# Swaps in a minibinder against an outer membrane beta-barrel protein

The target is an outer membrane protein beta-barrel domain-containing protein from Gemmatimonadota.

Target sequence: MNGRRLRPGLVVALIASAGMPIAGRSAAQTSVEARSGLAVGNHTSTAAGLEWVPAFSYEVRIARRLHPHVTVSAGYVRTAFGCREGFCRGREPTVTGRHAAIGAELSGGWLWGRVGVLYGTTRVGTEGEAPRAGPGLEAGAGLRLRLGRARIGPGLSWRRMSADTPSSSDHAVALGFDLGVILEFD

Starting 64-residue minibinder: DLKDEKSEEEVLKEDEKMKKIFLKFLDELAKNSKNPEAAEIIIEFFKKKFKLVKEIIKKIYKEQ

The predicted pose of the binder on its target:
């Protein structure tokens, strides 16, 4: 019974974000961001000794500018890492997280930084392990250039994702490296 | 419009500076990494993606 894969957090977050009213007639009030890249990490409580082969990670967010340098966003993030022995032998990365994300970003020039909270599921462990619902935190930073209504550039992120069980506390920490594109709308 | 404010040469120069800064940062992270294979994979990923970004910039300016 694998049919209850954990997509609902993504759908709910995107629907809720898309329902926010558009304020004013200022240019670039609403935008969409997509990022894709690779993450590494550890699931034993520390980021020290990033030991796993990177796996594919991505995110999609809808954002609204509240101030020239301040943007808030909501979206979906998928974080994955930990392919044993240098590749994903078998089937799945050791860690897979699927979270709704809400965050705030400060930006200026080429530079941007953000912090946010996550909620969703994290699967940690061997094949067949059930995903664990829980919260998370993220921080990210990077660079980007503006090309008209688009912005593009590299970044990195840090995420701590709860994977608690009824009998123990556990979590995963990921360091992600990605390239992002933002499209702004009037 | 960014196209109207900056020439292709200016944008490509900014792109090169941005890539240099980020790749230098990645190189420093890799020196402190206990997993050089992972660091190499990540660095090569960005080298390929930055080449794609440069091509996209050139294509945008060519179609004007």
């Amino acid at each position: 019974m694998n049919g209850r894969r954990l997509r609902p957090g993504l759908v709910v977050a995107l629907i809720a974000s898309a329902g926010m009213p558009i304020a004013g007639r200022s240019a670039a009030q609403t935008s969409v961001e997509a990022r894709s890249g690779l993450a590494v990490g550890n699931h034993t409580s520390t980021a020290a000794g990033l030991e796993w082969v990177p796996a594919f990670s991505y995110e999609v967010r809808i954002a609204r500018r509240l101030h020239p340098h301040v943007t808030v966003s909501a979206g979906y993030v998928r974080t994955a890492f930990g392919c044993r022995e240098g590749f994903c032998r078998g089937r799945e990365p050791t860690v897979t997280g699927r979270h709704a994300a809400i965050g705030a970003e400060l930006s200026g020039g080429w530079l941007w930084g953000r912090v946010g909270v996550l909620y969703g599921t994290t699967r940690v462990g061997t094949e067949g392990e059930a995903p664990r619902a829980g919260p998370g935190l993220e921080a990210g930073a990077g660079l980007r250039l503006r090309l008209g209504r688009a912005r593009i550039g590299p970044g990195l992120s840090w995420r701590r994702m709860s994977a608690d069980t009824p009998s123990s506390s556990d979590h995963a920490v990921a360091l992600g490296f990605d390239l992002g594109v933002i499209l702004e709308f009037d | 419009d960014l196209k109207d404010e900056k020439s292709e040469e200016e944008v490509l120069k900014e792109d090169e500076k941005m890539k240099k800064i980020f790749l230098k940062f990645l190189d420093e992270l890799a020196k402190n990494s206990k997993n050089p294979e992972a660091a190499e994979i990540i660095i090569e990923f960005f080298k390929k993606k930055f080449k794609l970004v440069k091509e996209i910039i050139k294509k945008i300016y060519k179609e004007q």

All structures and outcomes here are predictions from a structural model, plausible but not verified by experiment.

## Round 1: M18Q + K34E

Binder M18, in helix 1, sits among target W110, L143, R144, L145, G153 and P154. Binder K34 is a loop residue with no lasting target contact.

The pair is predicted to be severely damaging and is dropped. The variant has no reliable placement on the target. A polar amide in a largely hydrophobic patch is the likely problem, though K34E may contribute.

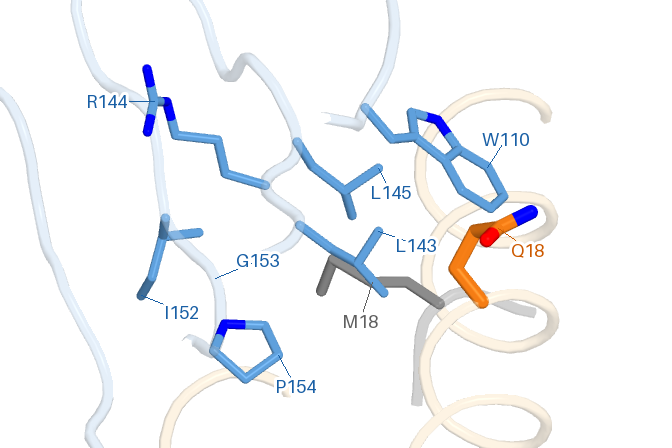
M18Q among target W110, L143, L145 and P154, with the old side chain gray, the new one orange and target residues blue. These views use one predicted model apiece and draw its polar contacts as dashes; some don't hold up in repeat predictions, and the text doesn't count them.

## Round 2: E14D + F46H

In binder helix 1, E14 rests against target W110. In helix 2, F46 lies on target P154, F177 and D178.

Predicted affinity decreases sharply, so neither swap stays. The binding mode becomes uncertain. Histidine is more polar than phenylalanine and aspartate is shorter than glutamate, so either could weaken the packing.

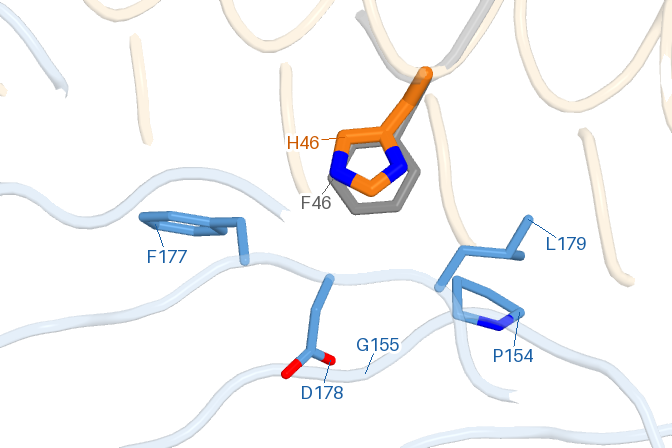
F46H beside target P154, F177 and D178.

## Round 3: A38V + I42V

These positions are a turn apart in binder helix 2. Both touch target P54, and I42 also reaches target L38 and F177.

The variant is predicted to bind far worse and is set aside. It cannot be docked with confidence. Valine may crowd position 38 or leave a gap at 42, but the two effects cannot be separated.

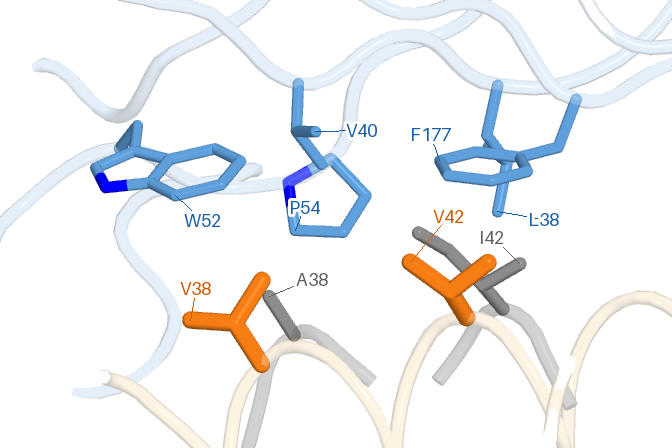
A38V and I42V near target L38, P54 and F177.

## Round 4: L29I + K49W

Binder L29 in helix 1 contacts target F177, while K49 in helix 2 leans on target L179.

The modelled interaction gets much weaker, and the starting sequence remains the working design. No dependable bound structure emerges. Isoleucine's branch near the backbone or tryptophan's bulk may fit poorly, even against hydrophobic partners.

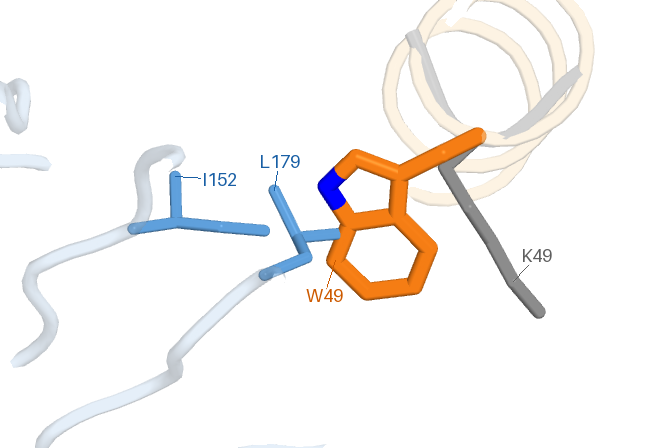
K49W next to target I152 and L179.

## Round 5: I41M + I57V

Along binder helix 2, I41 sits on target P54 and I57 only grazes target L147.

Together the swaps are predicted to be highly damaging, and both are discarded. The binder's position is unresolved, so contacts cannot explain why two conservative changes cost so much.

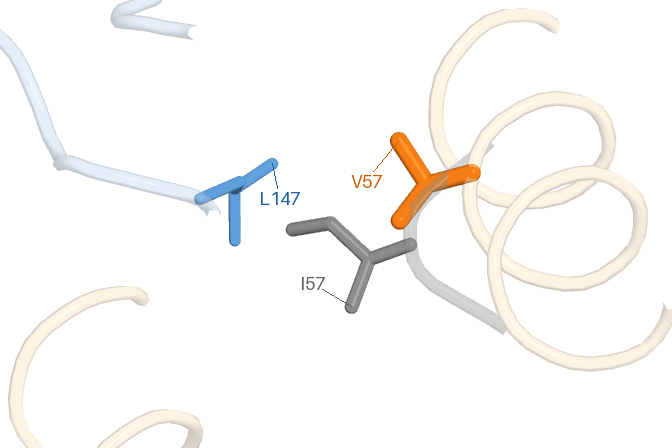
I57V near target L147.

## Round 6: L2Y

L2, in the binder's N-terminal loop, brushes target L147 and G148.

Predicted affinity decreases steeply, and leucine stays. The variant finds no convincing site. An aromatic ring may be awkward here, but leucine's faint contacts do not account for so large an effect.

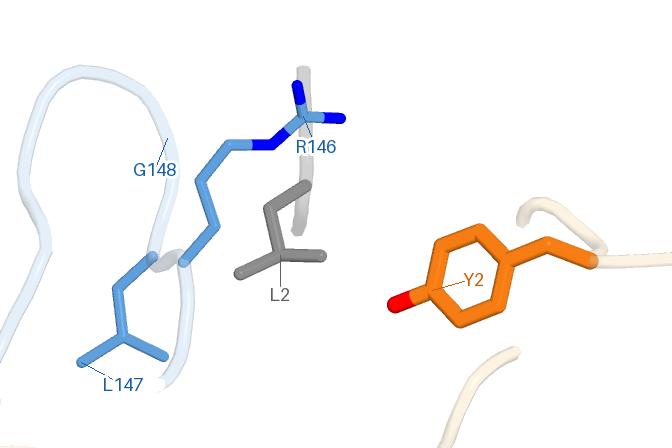
L2Y beside target R146, L147 and G148.

## Round 7: I41M + V53M

Binder I41 meets target P54, and V53, farther along helix 2, meets target I152.

This pair is predicted to bind much worse and is not kept. Again the bound arrangement is uncertain. Flexible methionines may fit less snugly than the branched residues they replace. I41M is shared with round 5, which makes it a suspect without isolating it.

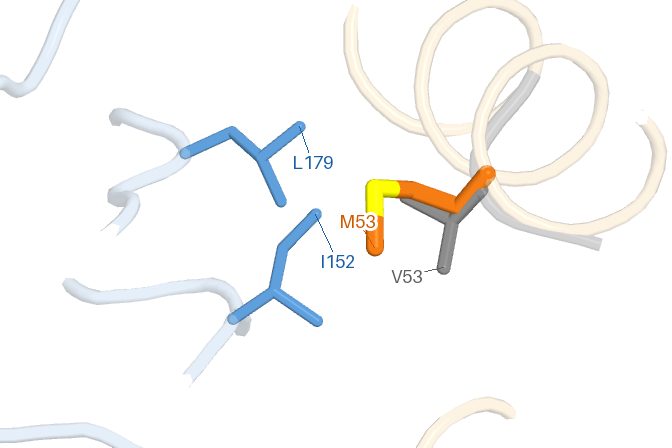
V53M next to target I152 and L179.

## Round 8: D4L

D4 lies in the binder's N-terminal loop and makes no consistent contact with the target.

Predicted affinity increases greatly, and D4L enters the working design. The new leucine rests on target L147, while binder L2 gains a backbone-to-backbone hydrogen bond with target R149. Replacing a charge with a hydrophobic side chain probably helps the loop settle against this part of the target.

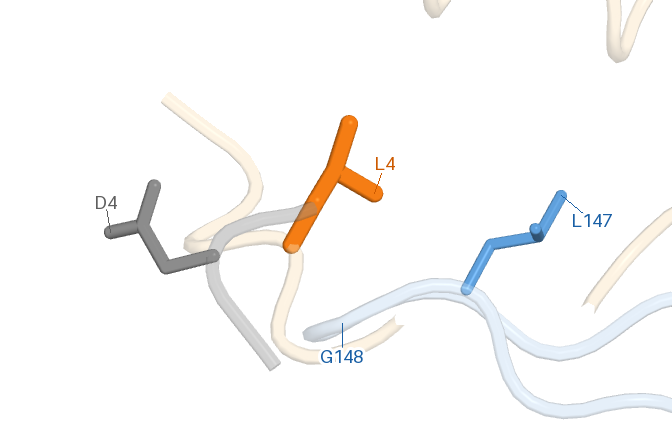
D4L beside target L147 and G148.

## Round 9: L2M

Binder L2 now holds the main-chain hydrogen bond to target R149.

Methionine is predicted to be tolerated, with no real gain, so leucine is retained. Binder M2 touches target G148 in place of the hydrogen bond. The two interactions may be of similar value.

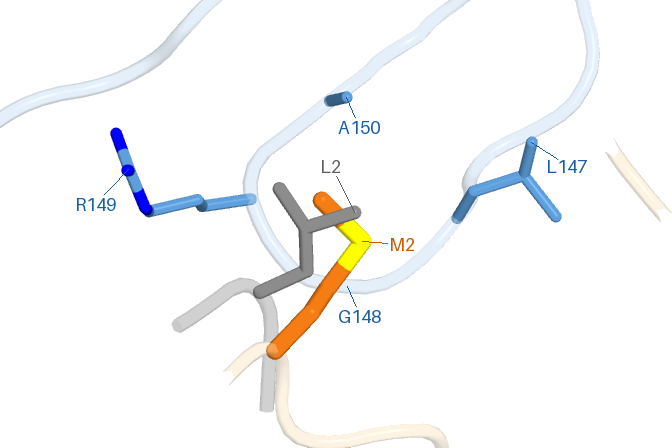
L2M near target G148 and R149.

## Round 10: F46T

The ring of binder F46 covers target P154, F177 and D178 from helix 2.

The modelled interaction gets weaker, and the swap is dropped. Threonine keeps no regular contact with the target. It is probably too short to reach the strands that phenylalanine covers.

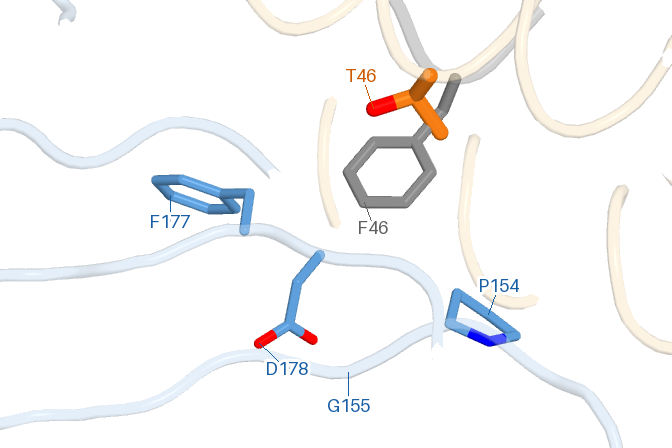
F46T facing target P154, F177 and D178.

## Round 11: E14V + L26M

In the working design, binder E14 lies against target W110 and L145. L26, also in helix 1, touches target F177.

A large decrease in predicted affinity rules out the pair. Binder V14 keeps target W110 but loses L145, and binder M26 still meets target F177. Binder A39 and I42 gain contacts with target W52 and P54 respectively, while the hydrogen bond from binder L2 to target R149 disappears. These scattered changes suggest a shift of the whole binder, which either swap could cause.

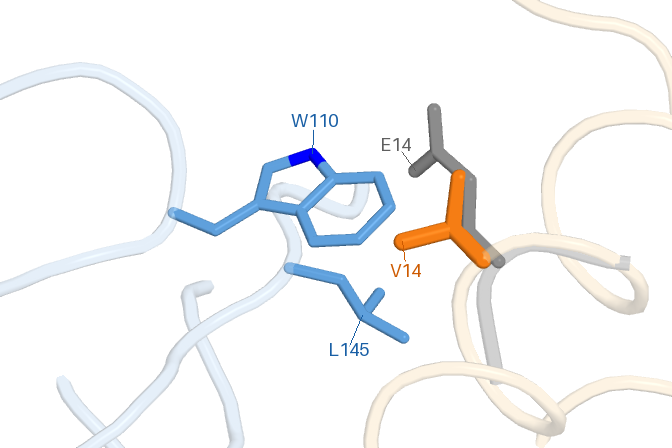
E14V beside target W110 and L145.

## Round 12: M18A

From helix 1, binder M18 reaches target W110, L143, R144, L145 and P154.

Alanine is predicted to be very damaging, so methionine stays. The complex loses any well-defined arrangement. A methyl group probably leaves this patch unfilled, and together with round 1 this suggests a need for both length and hydrophobicity.

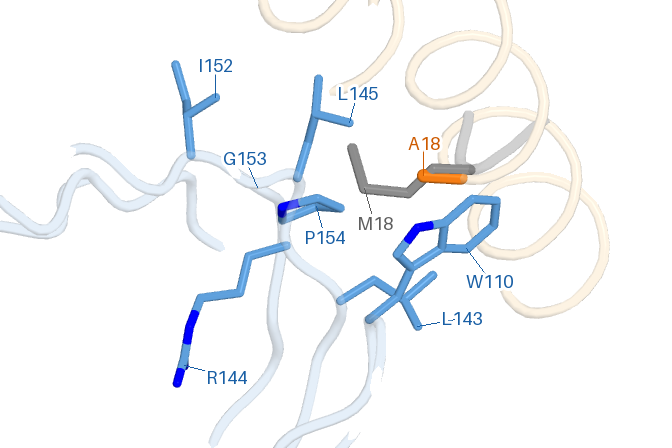
M18A among target W110, L143, L145 and P154.

## Round 13: A39M + F45E

In binder helix 2, A39 just skims target W52, and F45 lies over target G37 and L38.

The variant is predicted to bind better, and both swaps join the working design. Binder M39 reaches target F177, while E45 keeps target L38 but loses G37. A salt bridge also appears between binder E5 and target R146. Methionine's new hydrophobic contact may outweigh the lost ring, though neither swap is tested alone.

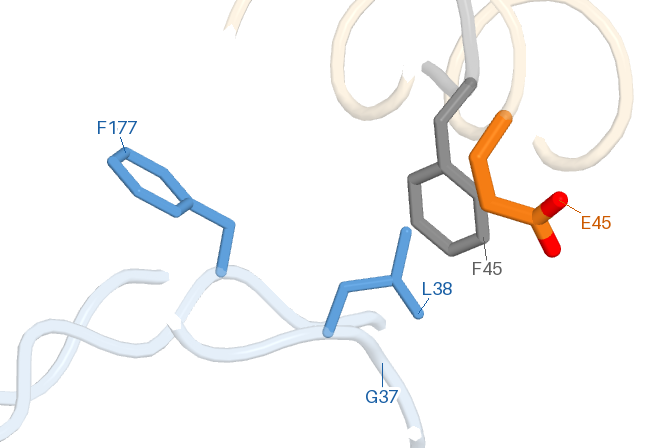
F45E near target G37, L38 and F177.

## Round 14: F22W + E45W

Binder F22 in helix 1 sits over target P154 and G155. E45 in helix 2 contacts target L38.

The modelled interaction gets stronger, and both tryptophans are carried forward. Binder W22 keeps the old contacts and adds target L143 and L156. Binder W45 spreads over target S36, G37, L38, D178 and L179. Glycines leave shallow hollows on a sheet, and the broad rings may suit those at target G155 and G37, although their separate contributions are unknown.

Elsewhere, binder E14 and I21 pick up target L145 and W110 respectively. Binder M18 loses target G153, binder K49 loses target L179, and the salt bridge from round 13 goes.

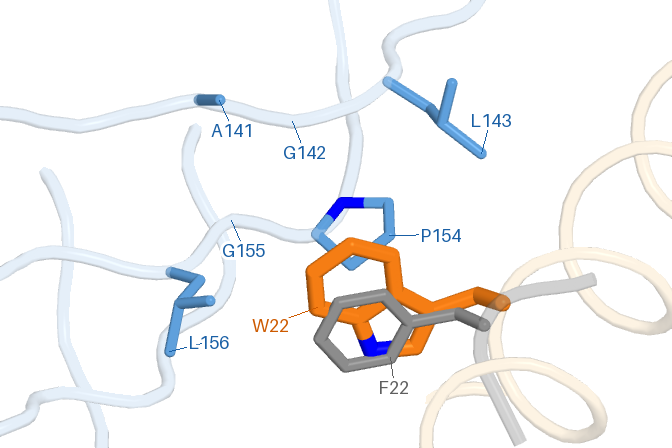
F22W over target L143, P154, G155 and L156.

## Round 15: D1S

D1, at the binder's N terminus, makes only glancing contact with target R149.

Predicted affinity is essentially unchanged, and the swap is not adopted. Serine forms a backbone hydrogen bond to target R149, but binder K3 no longer rests on that arginine and binder N35 leaves target W52. The gain and losses may cancel.

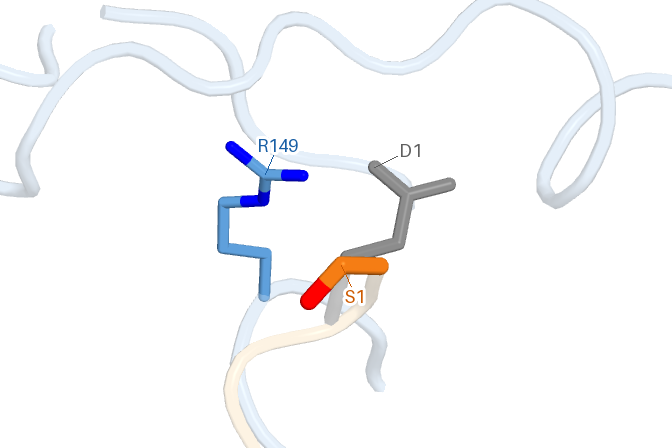
D1S beside target R149.

## Round 16: K6R + E14D

Binder K6 is a loop residue without a stable partner on the target. Binder E14 contacts target W110 and L145.

The pair is predicted to be tolerated but no better, leaving the working design as it is. Binder D14 keeps both partners. Binder R6 hydrogen-bonds to the backbone of target R146, and binder E5 regains its salt bridge with that residue. These added polar contacts might offset a cost of shortening position 14.

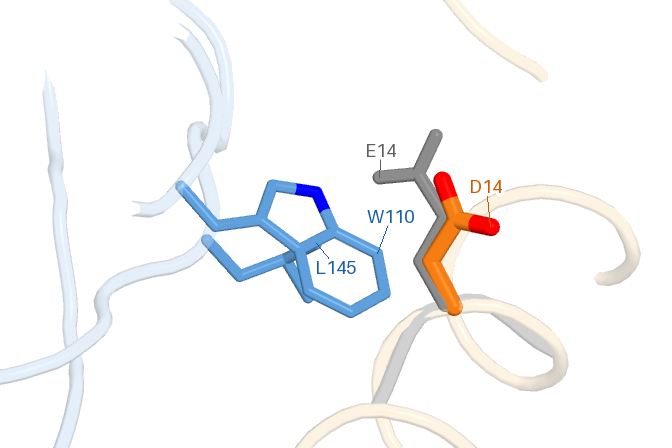
E14D, in the variant with K6R, beside target W110 and L145.

## Round 17: E14D

Binder E14, lying on target W110 and L145, is now shortened with K6 left in place.

This variant is predicted to bind far worse, and glutamate stays. Aspartate holds target L145 but loses W110. Target R149 loses its hydrogen bond with binder L2 and its contact with binder K3, which also separates two positive charges.

Glutamate's extra methylene probably helps it reach the target's W110 ring. Comparison with round 16 suggests that K6R compensates for E14D, perhaps by steadying the N-terminal loop.

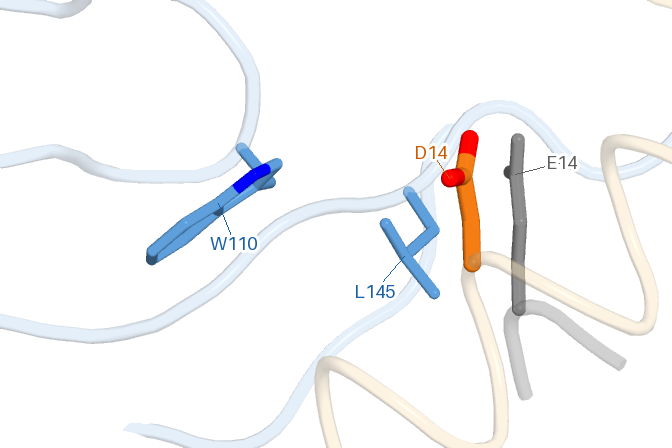
E14D alone beside target W110 and L145.

## Round 18: K17E + E40Q

Binder K17 in helix 1 leans on target W110, whereas E40 in helix 2 has no persistent target contact.

The modelled interaction is about as strong as before, and neither swap is taken up. Binder E17 still touches target W110, and Q40 stays out of the interface. The contact at position 17 probably depends more on the side chain's carbon stem than on its charge.

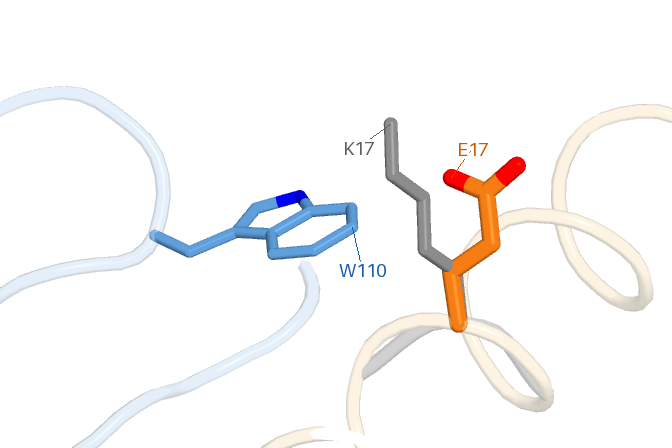
K17E against target W110.

## The final design and what the target favors

The best design comes from round 14. It carries D4L + F22W + A39M + F45W relative to the start and is predicted to bind far better, with a confidently modelled interface.

Final sequence: DLKLEKSEEEVLKEDEKMKKIWLKFLDELAKNSKNPEAMEIIIEWFKKKFKLVKEIIKKIYKEQ

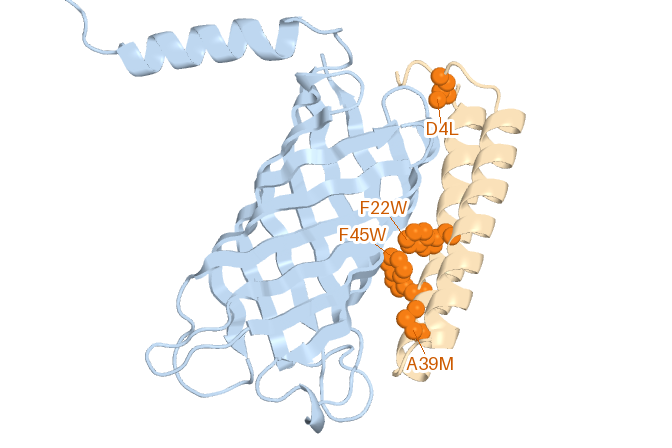
The whole final complex, with the target pale blue, the binder pale orange and side chains that differ from the start as orange spheres.

The predictions favor two helices that lay large hydrophobic side chains across the target's strands. Binder position 18 suits a long nonpolar residue near target W110, L143 and L145, and position 46 suits phenylalanine over target P154 and F177. Tryptophans at 22 and 45, favored as a pair, cover the surfaces around target G155 and G37. Methionine at 39 adds contact with target F177, though its benefit is seen only alongside another swap.

The clearest single gain is leucine at binder position 4, against target L147. Position 14 favors glutamate's reach toward target W110 and L145, with aspartate tolerated only alongside K6R. There is more freedom at positions 1 and 17, and position 2 accepts leucine or methionine.

The predictions argue against small side chains at 18 and 46, probably against polar ones there too, and against tyrosine at 2. They also advise caution with the helical contacts at 29, 38, 41, 42, 49 and 53, where paired swaps in the starting design are predicted to be very damaging even though the new side chains are hydrophobic.